# Designing an antibody Fv against a helix-turn-helix transcriptional regulator

Target, a helix-turn-helix transcriptional regulator from Alphaproteobacteria: MSLLASQCRAARALLAWSQDDLVGASKVTKSTIANFEAGKRNPYERTLDDLRAAFEAAGVEFIGAGTASPEGGAGVRLKGGA

Starting Fv, numbered sequentially along its heavy (H:) and light (L:) chains: VH: QVQLQESGPGLVKPSETLSLTCTVSGGSVSNGVYFWGWIRQPPGKGLEWIGSILARRRKFYNPSLKSRVTISVDTSKNQFSLKMNSMTAADTAVYYCARSEIVKRDSGSGKYGISIDYWGQGTLVTVSS VL: QSALTQPPSVSGAPGQRVAISCTGSSAYIGSRSSVHWYQQLPRTAPKLLIYGSDERPSGVPDRFSGSQSGTSASLVITGLQPEDEADYFCQSYVTSSQQTVFGTGTKVTVL

The predicted pose of the binder on its target:
Amino acid sequence: MSLLASQCRAARALLAWSQDDLVGASKVTKSTIANFEAGKRNPYERTLDDLRAAFEAAGVEFIGAGTASPEGGAGVRLKGGA
Amino acid sequence: QVQLQESGPGLVKPSETLSLTCTVSGGSVSNGVYFWGWIRQPPGKGLEWIGSILARRRKFYNPSLKSRVTISVDTSKNQFSLKMNSMTAADTAVYYCARSEIVKRDSGSGKYGISIDYWGQGTLVTVSS
Amino acid sequence: QSALTQPPSVSGAPGQRVAISCTGSSAYIGSRSSVHWYQQLPRTAPKLLIYGSDERPSGVPDRFSGSQSGTSASLVITGLQPEDEADYFCQSYVTSSQQTVFGTGTKVTVL
């Protein structure tokens, strides 16, 4: 499952994380994150997996288009209780 | 080098509220990538995670304790705190504060964990009348 | 709670090898989670011994090693020393419920 640049920006906002915080949590370089979020580059899927894993460890859930509702787009939310 | 130190009362009466504070030195509670948390250990028994706070706002609690636990941060004092209501004798334990971090295993694997890299020395809390 | 099960005790003579298992369901030890290990010397706080299933923090001797496979993890101590007599706890993180979970603990006795 791929990660969208908009989802990455939104996930950081949910956690109040800077791009530097995401570097610390994911070990993905600052330039890779900045270029990804600016729409200048789309990283390899391995790199997207590393970003997604850091957010998921912090309690973020990624929602694919159509999965929360047939007409809903891609999204991101904080994962609630059990 | 980060150091954590618990402070608070060693004796709490049944039904009262425990209030503990952890003072952080050599680092900042405002650092958003770390979890700041509490773990307890009844004498001679194992470890039980109580709860953690990430980025001063996202709180995670052990479901068995959630109804009576609150964790908070005071950035001006570089501290975080535990409040636990309705204490009973079963809550007698050594209470540890702790810092945890996200740990990635193998690039691209998606495998991760949250490990506790710094522990306080612990403070014994006895619940007795 | 039996989420992560460890043997209550293991023992060995100085110089020998001991192994401590940590087992749970896939919710606790699975393909996307790491297991960490803590050493607790008598009357002290625990300290991180192994993280990320098999990584040692600076200052931890290489006679301590960790591994993880399936729903099981293992801590191995080779060249057992008297100072290794302690309690050892495994720990994982449950992504579905955002919970930190400890194993039941293992007392290592050096004979």

Every structure and binding outcome here was computed, and none was measured in an experiment.

## Round 1

H:p.Phe35Asn came out far behind the starting sequence in the prediction. H:Phe35, in CDR-H1, had only grazed target Ala57 and Ala58, yet with asparagine no reliable pose emerged. Such light contact hardly explained the loss, so the ring may also have supported the antibody's own loops.

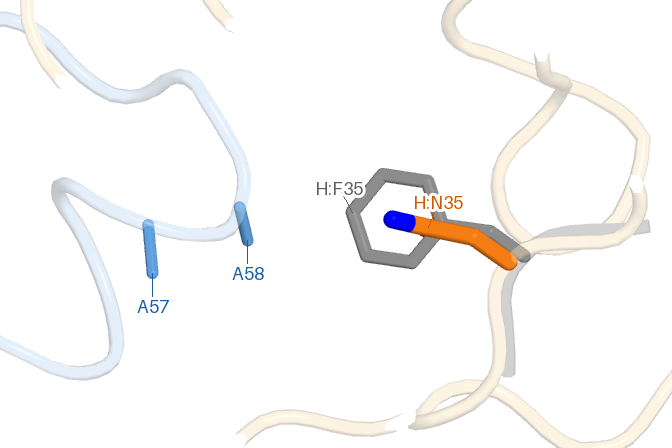
H:p.Phe35Asn beside target Ala57 and Ala58, with the old side chain gray, the new one orange and target residues blue. Here and below, any dashes link polar atoms that lie close in one sampled model; the text goes by what most predictions agree on, which may be fewer bonds.

## Round 2

With H:p.Lys104Trp, predicted affinity fell sharply. The CDR-H3 lysine had formed a salt bridge with target Asp50, hydrogen-bonded to the Ser26 backbone and packed against Lys27. The variant could not be placed with confidence, probably because a bulky, neutral ring could not replace that flexible positive charge.

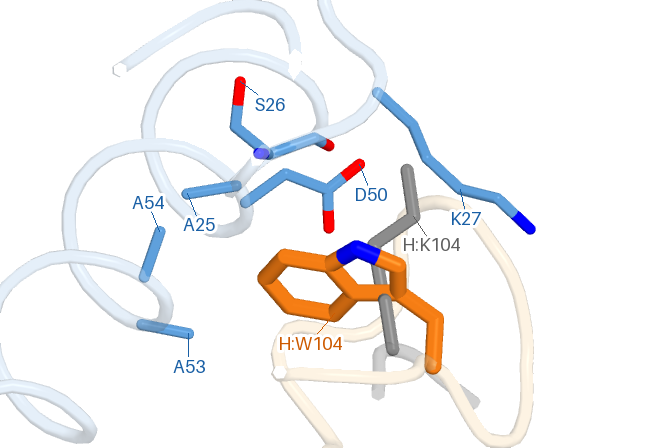
H:p.Lys104Trp with target Ser26, Lys27 and Asp50.

## Round 3

H:p.Phe35Ser + H:p.Gly108Lys + H:p.Tyr112Phe was inferior by the score. In CDR-H3, the H:Gly108 backbone had bonded to target Asp50, while H:Tyr112 had rested on Ala53, Glu56 and Ala57. No dependable pose remained. Losing the ring at H:35 again was a plausible cause, though none of the changes was isolated.

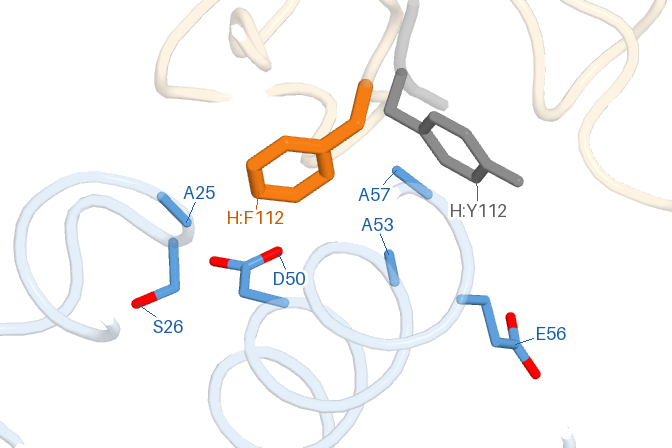
H:p.Tyr112Phe with target Ala53, Glu56 and Ala57.

## Round 4

H:p.Leu54Thr was predicted to be harmful. The CDR-H2 leucine had packed against target Ala58, and with threonine the binding mode became uncertain. A shorter, more polar side chain presumably covered that small nonpolar spot less well.

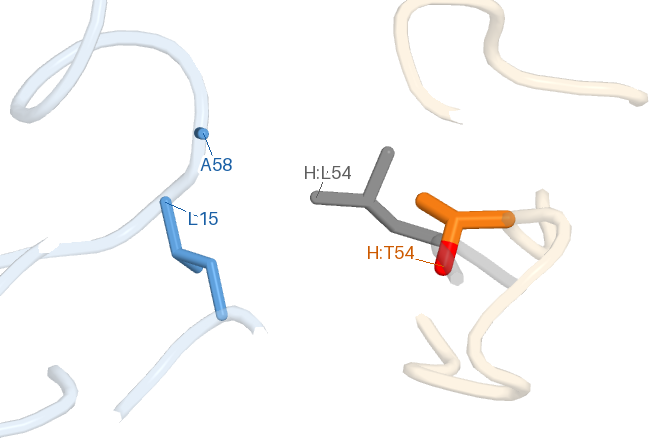
H:p.Leu54Thr near target Leu15 and Ala58.

## Round 5

Predicted affinity fell with H:p.Phe35Trp. The larger ring packed on target Ala57 and Ala58 more fully than phenylalanine had. Elsewhere, however, H:Arg58 lost its packing on target Leu78, and L:Thr95 its backbone hydrogen bond to Lys79. Extra bulk here seemed to come at the expense of neighbouring contacts.

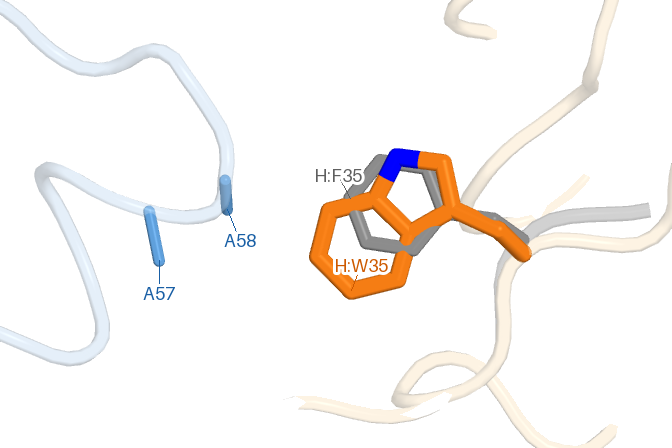
H:p.Phe35Trp with target Ala57 and Ala58.

## Round 6

H:p.Leu54Gln + H:p.Ile102Asn + L:p.Tyr93Ser was far inferior by the score. H:Leu54 had covered target Ala58, while H:Ile102 in CDR-H3 and L:Tyr93 in CDR-L3 had packed on Ala57, the tyrosine also bonding to its backbone. The variant had no trustworthy pose. Together, the polar replacements probably stripped the nonpolar cover from these helical alanines.

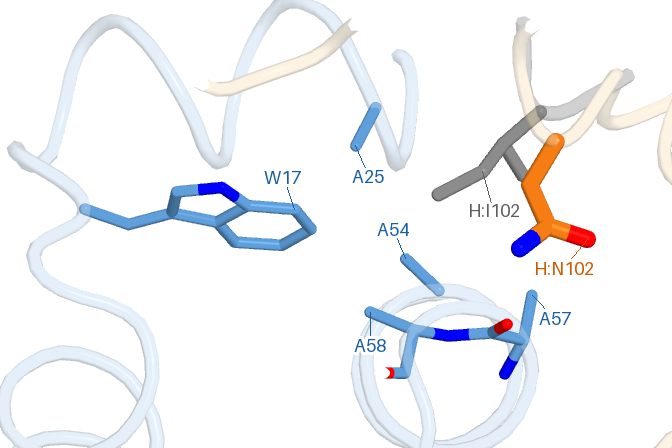
H:p.Ile102Asn, laid onto the earlier design's pose, near target Ala54, Ala57 and Ala58.

## Round 7

H:p.Ser107Asn + L:p.Thr95His came out behind in the prediction. H:Ser107 in CDR-H3 had hydrogen-bonded to target Asp50, and the L:Thr95 backbone in CDR-L3 to target Lys79. With no convincing pose for the variant, the contacts could not show which change mattered.

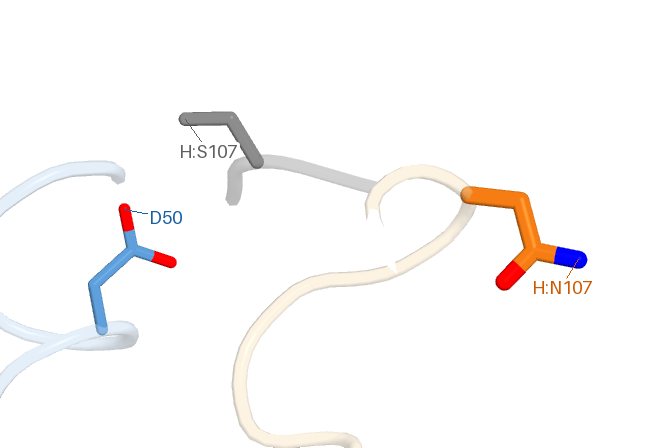
H:p.Ser107Asn, laid onto the earlier design's pose, beside target Asp50.

## Round 8

H:p.Ser107Asn + L:p.Gln98Asn was predicted to be harmless but no improvement, and was not kept. H:Asn107 gave up the serine's bond to target Asp50. In CDR-L3, L:Asn98 bonded to the backbone of target Glu56 and Ala57, which glutamine had only brushed. H:Phe60 also gained packing on target Gly59, and L:Thr95 on Glu56. Gains and losses may have cancelled. The tolerance of H:Asn107 here cast suspicion on the histidine in round 7.

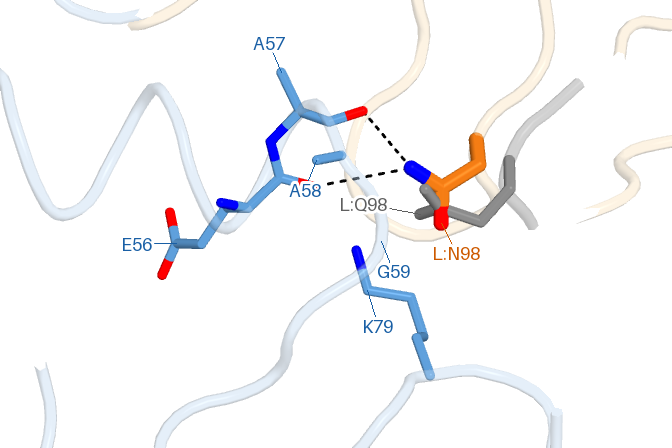
L:p.Gln98Asn with target Glu56, Ala57 and Lys79.

## Round 9

H:p.Arg58Lys + H:p.Lys104Arg left predicted affinity about level, so the parent sequence stayed. In CDR-H2, H:Lys58 kept the bond to the target Lys79 backbone but lost the packing on Leu78. H:Arg104 preserved the salt bridge to target Asp50 and bonded to the backbone of Lys27 as well as Ser26. Unlike tryptophan, another long cation appeared able to do this job.

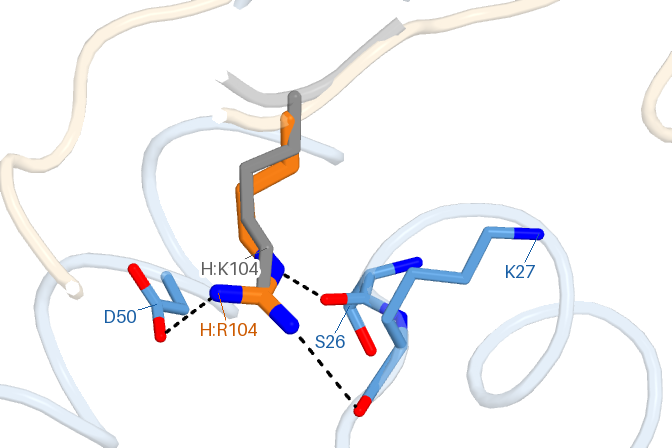
H:p.Lys104Arg with target Ser26, Lys27 and Asp50.

## Round 10

H:p.Gly32Val + H:p.Phe35Ile was inferior by the score. In CDR-H1, H:Val32 packed on target Trp17 and Asp21 but lacked glycine's backbone bond to Trp17, and H:Ile35 made no lasting target contact. The pose shifted, and L:Gln98 gained a bond to the target Glu56 backbone. As in round 5, the contacts of H:Arg58 with target Leu78 and L:Thr95 with Lys79 disappeared, hinting that phenylalanine helped set the binding orientation.

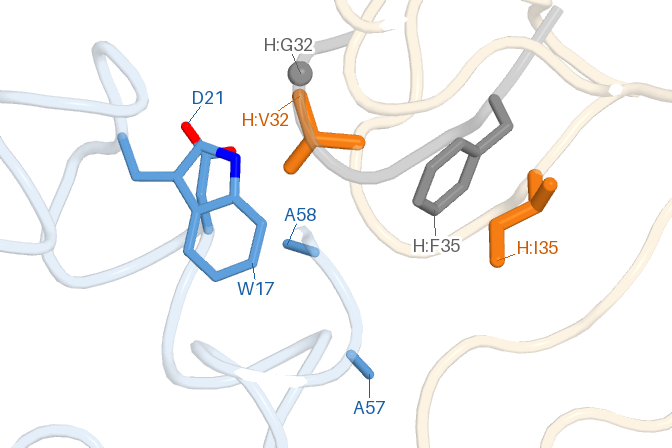
H:p.Gly32Val + H:p.Phe35Ile with target Trp17, Asp21, Ala57 and Ala58.

## Round 11

H:p.Val33Tyr + H:p.Ser107Phe finished roughly even in the prediction and was not carried forward. The CDR-H1 valine had packed on target Trp17 and Asp21; tyrosine lay on Asp21, Gly24 and Ala25, while H:Leu54 picked up Trp17. H:Phe107 only skimmed target Arg46 and Asp50. The serine's hydrogen bond again looked dispensable.

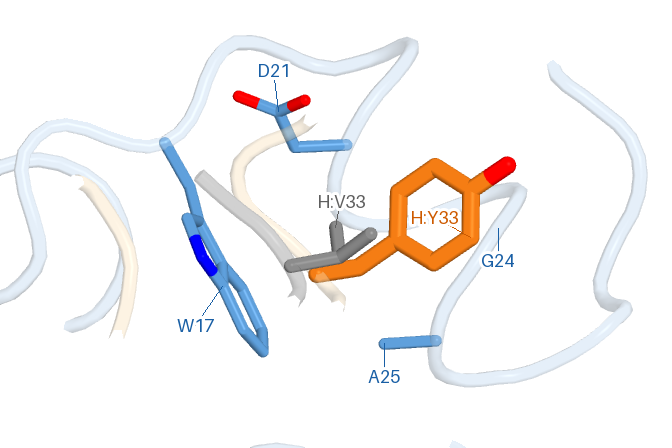
H:p.Val33Tyr with target Trp17, Asp21, Gly24 and Ala25.

## Round 12

H:p.Gly110Glu was predicted to be harmful. This CDR-H3 glycine had lightly touched target Ala53, and glutamate found no steady partner. The contacts explained little, but the loop may have needed glycine's flexibility, or the acid may have been repelled by target Asp49 and Asp50.

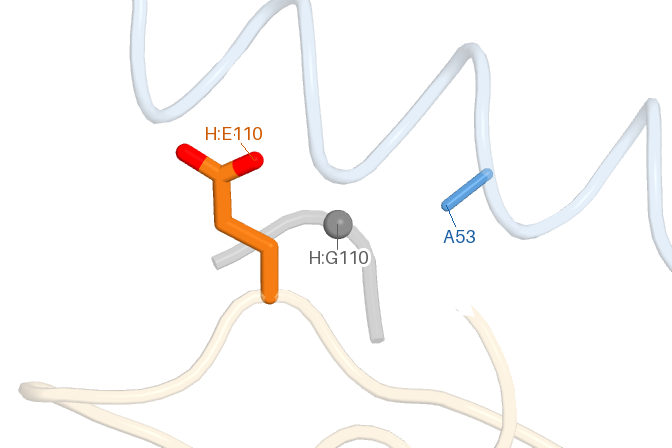
H:p.Gly110Glu beside target Ala53.

## Round 13

With H:p.Tyr112Met + L:p.Gln98Asn, predicted affinity rose sharply, and this became the parent sequence. Tyrosine had lain on target Ala53, Glu56 and Ala57, whereas methionine packed on Ser26, Asp50, Ala53 and Ala54. Its flexible side chain plausibly fitted better between the helices. L:Asn98 again bonded to the backbone of target Glu56 and Ala57, and the extra packing by H:Phe60 and L:Thr95 returned.

Those shared features had brought no net gain in round 8, which pointed toward methionine. Still, H:Asn107 could have masked a benefit there, and neither change was tested alone.

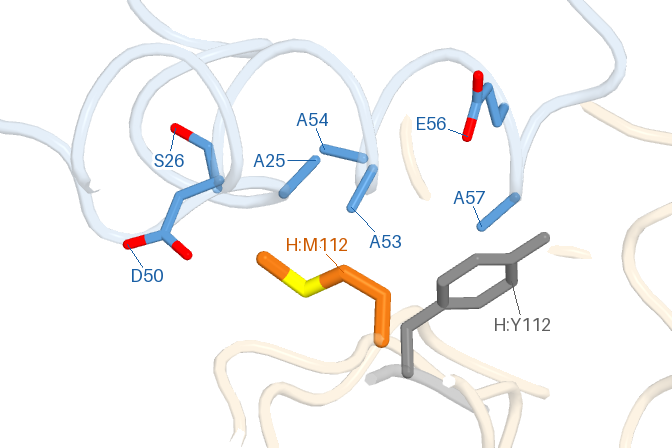
H:p.Tyr112Met with target Ser26, Asp50, Ala53, Ala54, Glu56 and Ala57.

## Round 14

H:p.Gly32Pro + H:p.Ala55Asn + H:p.Ile114Val was superior by the score, and all three changes were carried forward. H:Pro32 kept the backbone bond to target Trp17 and added packing against it, perhaps also stiffening CDR-H1. In CDR-H2, H:Asn55 bonded to the backbone of target Leu15, a residue that alanine had scarcely reached. H:Val114 in CDR-H3 grazed target Ala57 as isoleucine had, and H:Lys104 lost its packing on Lys27. The new contacts offered a likely explanation, though the credit could not be divided.

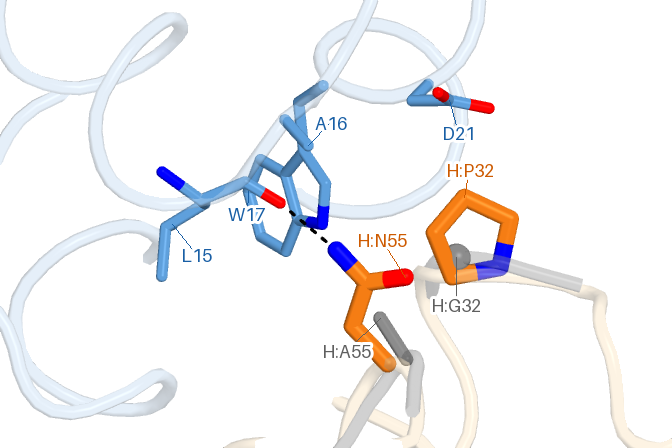
H:p.Gly32Pro + H:p.Ala55Asn with target Leu15, Ala16, Trp17 and Asp21.

## Round 15

H:p.Leu54Asn + H:p.Arg57Gln + L:p.Tyr93Asp came out far behind the parent sequence in the prediction. H:Asn54 only brushed target Leu15 and Ala58, losing leucine's packing. H:Gln57 in CDR-H2 lost arginine's faint contact with target Leu14 and Ala16, and L:Asp93 kept neither the bond nor the packing at Ala57.

H:Phe35 and H:Ile102 gained packing on target Ala58, but H:Lys104 stopped packing on Asp50 and L:Thr95 on Glu56. As in round 6, small or polar replacements seemed ill suited to the alanine patch.

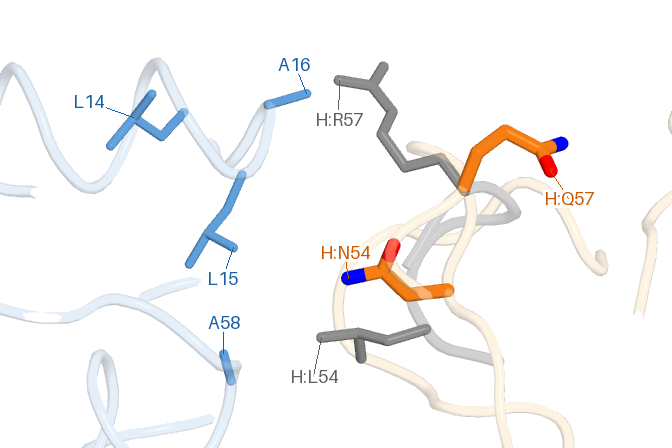
H:p.Leu54Asn + H:p.Arg57Gln with target Leu14, Leu15, Ala16 and Ala58.

## Round 16

Predicted affinity fell steeply with H:p.Pro32Ile + H:p.Gly110Lys. H:Ile32 retained proline's contacts with target Trp17 and also packed on Asp21. H:Lys110 formed a salt bridge with target Asp49, replacing the backbone bond to Asp50 that glycine made in the parent sequence.

Nearby, H:Ser109 left target Arg46, H:Met112 traded Ser26 and Asp50 for Ala57, and H:Ile102 gained Ala54. Taken with round 12, this suggested that H:110 needed glycine more than either charge, although isoleucine may have shared the blame.

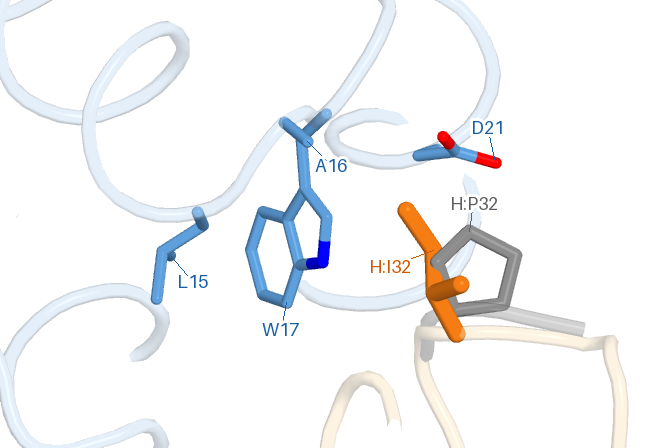
H:p.Pro32Ile with target Trp17 and Asp21.

## Round 17

H:p.Arg58Ile was predicted to be helpful and was kept. Arginine had packed on target Leu78 in a strand and bonded to the Lys79 backbone. Isoleucine instead packed on helical Leu15, while H:Arg57 gained a bond to the target Leu14 backbone. Nonpolar contact with Leu15, together with that neighbouring bond, apparently outweighed what was lost.

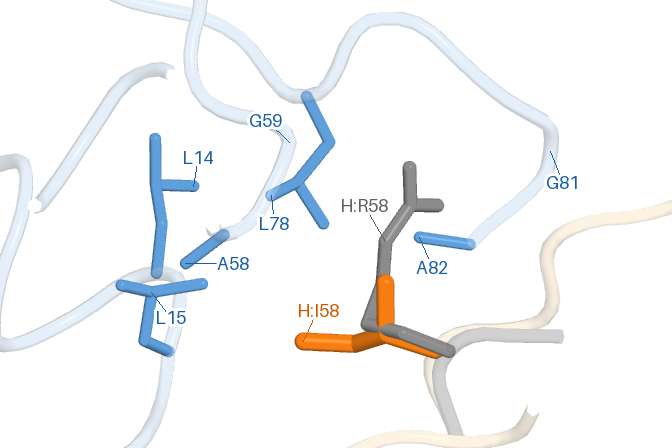
H:p.Arg58Ile with target Leu14, Leu15 and Leu78.

## The final design

The best design came from round 17 and was far superior to the start by the score, with a confidently predicted interface. It carried H:p.Gly32Pro + H:p.Ala55Asn + H:p.Arg58Ile + H:p.Tyr112Met + H:p.Ile114Val + L:p.Gln98Asn.

Final sequence: VH: QVQLQESGPGLVKPSETLSLTCTVSGGSVSNPVYFWGWIRQPPGKGLEWIGSILNRRIKFYNPSLKSRVTISVDTSKNQFSLKMNSMTAADTAVYYCARSEIVKRDSGSGKMGVSIDYWGQGTLVTVSS VL: QSALTQPPSVSGAPGQRVAISCTGSSAYIGSRSSVHWYQQLPRTAPKLLIYGSDERPSGVPDRFSGSQSGTSASLVITGLQPEDEADYFCQSYVTSSNQTVFGTGTKVTVL

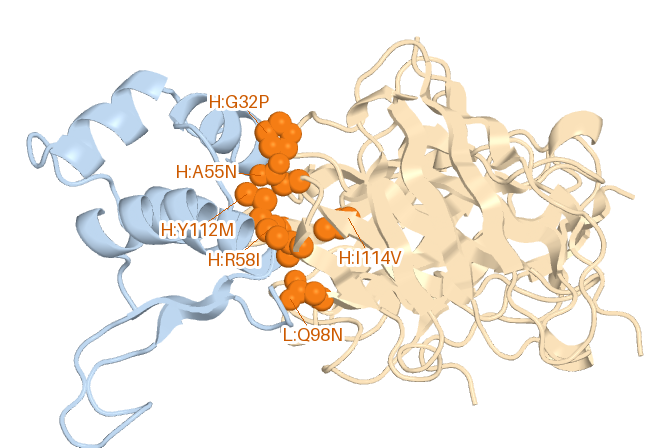
The whole final complex, with the target pale blue, the binder pale orange and side chains that differ from the start as orange spheres.

## What this target wants from a binder

The predictions favored nonpolar cover over the target helix from Ala53 to Ala58. H:Leu54, H:Phe60, H:Ile102 and L:Tyr93 supplied it, with flexible H:Met112 reaching across to target Ser26. Short amides suited the exposed target backbone, with L:Asn98 at Glu56 and Ala57, and H:Asn55 at Leu15.

At target Asp50, the models favored a long positive side chain at H:104 and a glycine backbone at H:110. Around target Leu15 and Trp17, they favored compact nonpolar residues, namely H:Pro32, H:Val33 and H:Ile58. Hydrogen bonds from H:Arg57 to target Leu14, and from L:Thr95 and L:Asn98 to Lys79, completed the interface.

The predictions argued against polar replacements over the alanine patch, tryptophan at H:104 and charged side chains at H:110. Every variant that replaced H:Phe35 also fell behind, despite that residue's slight contact with the target.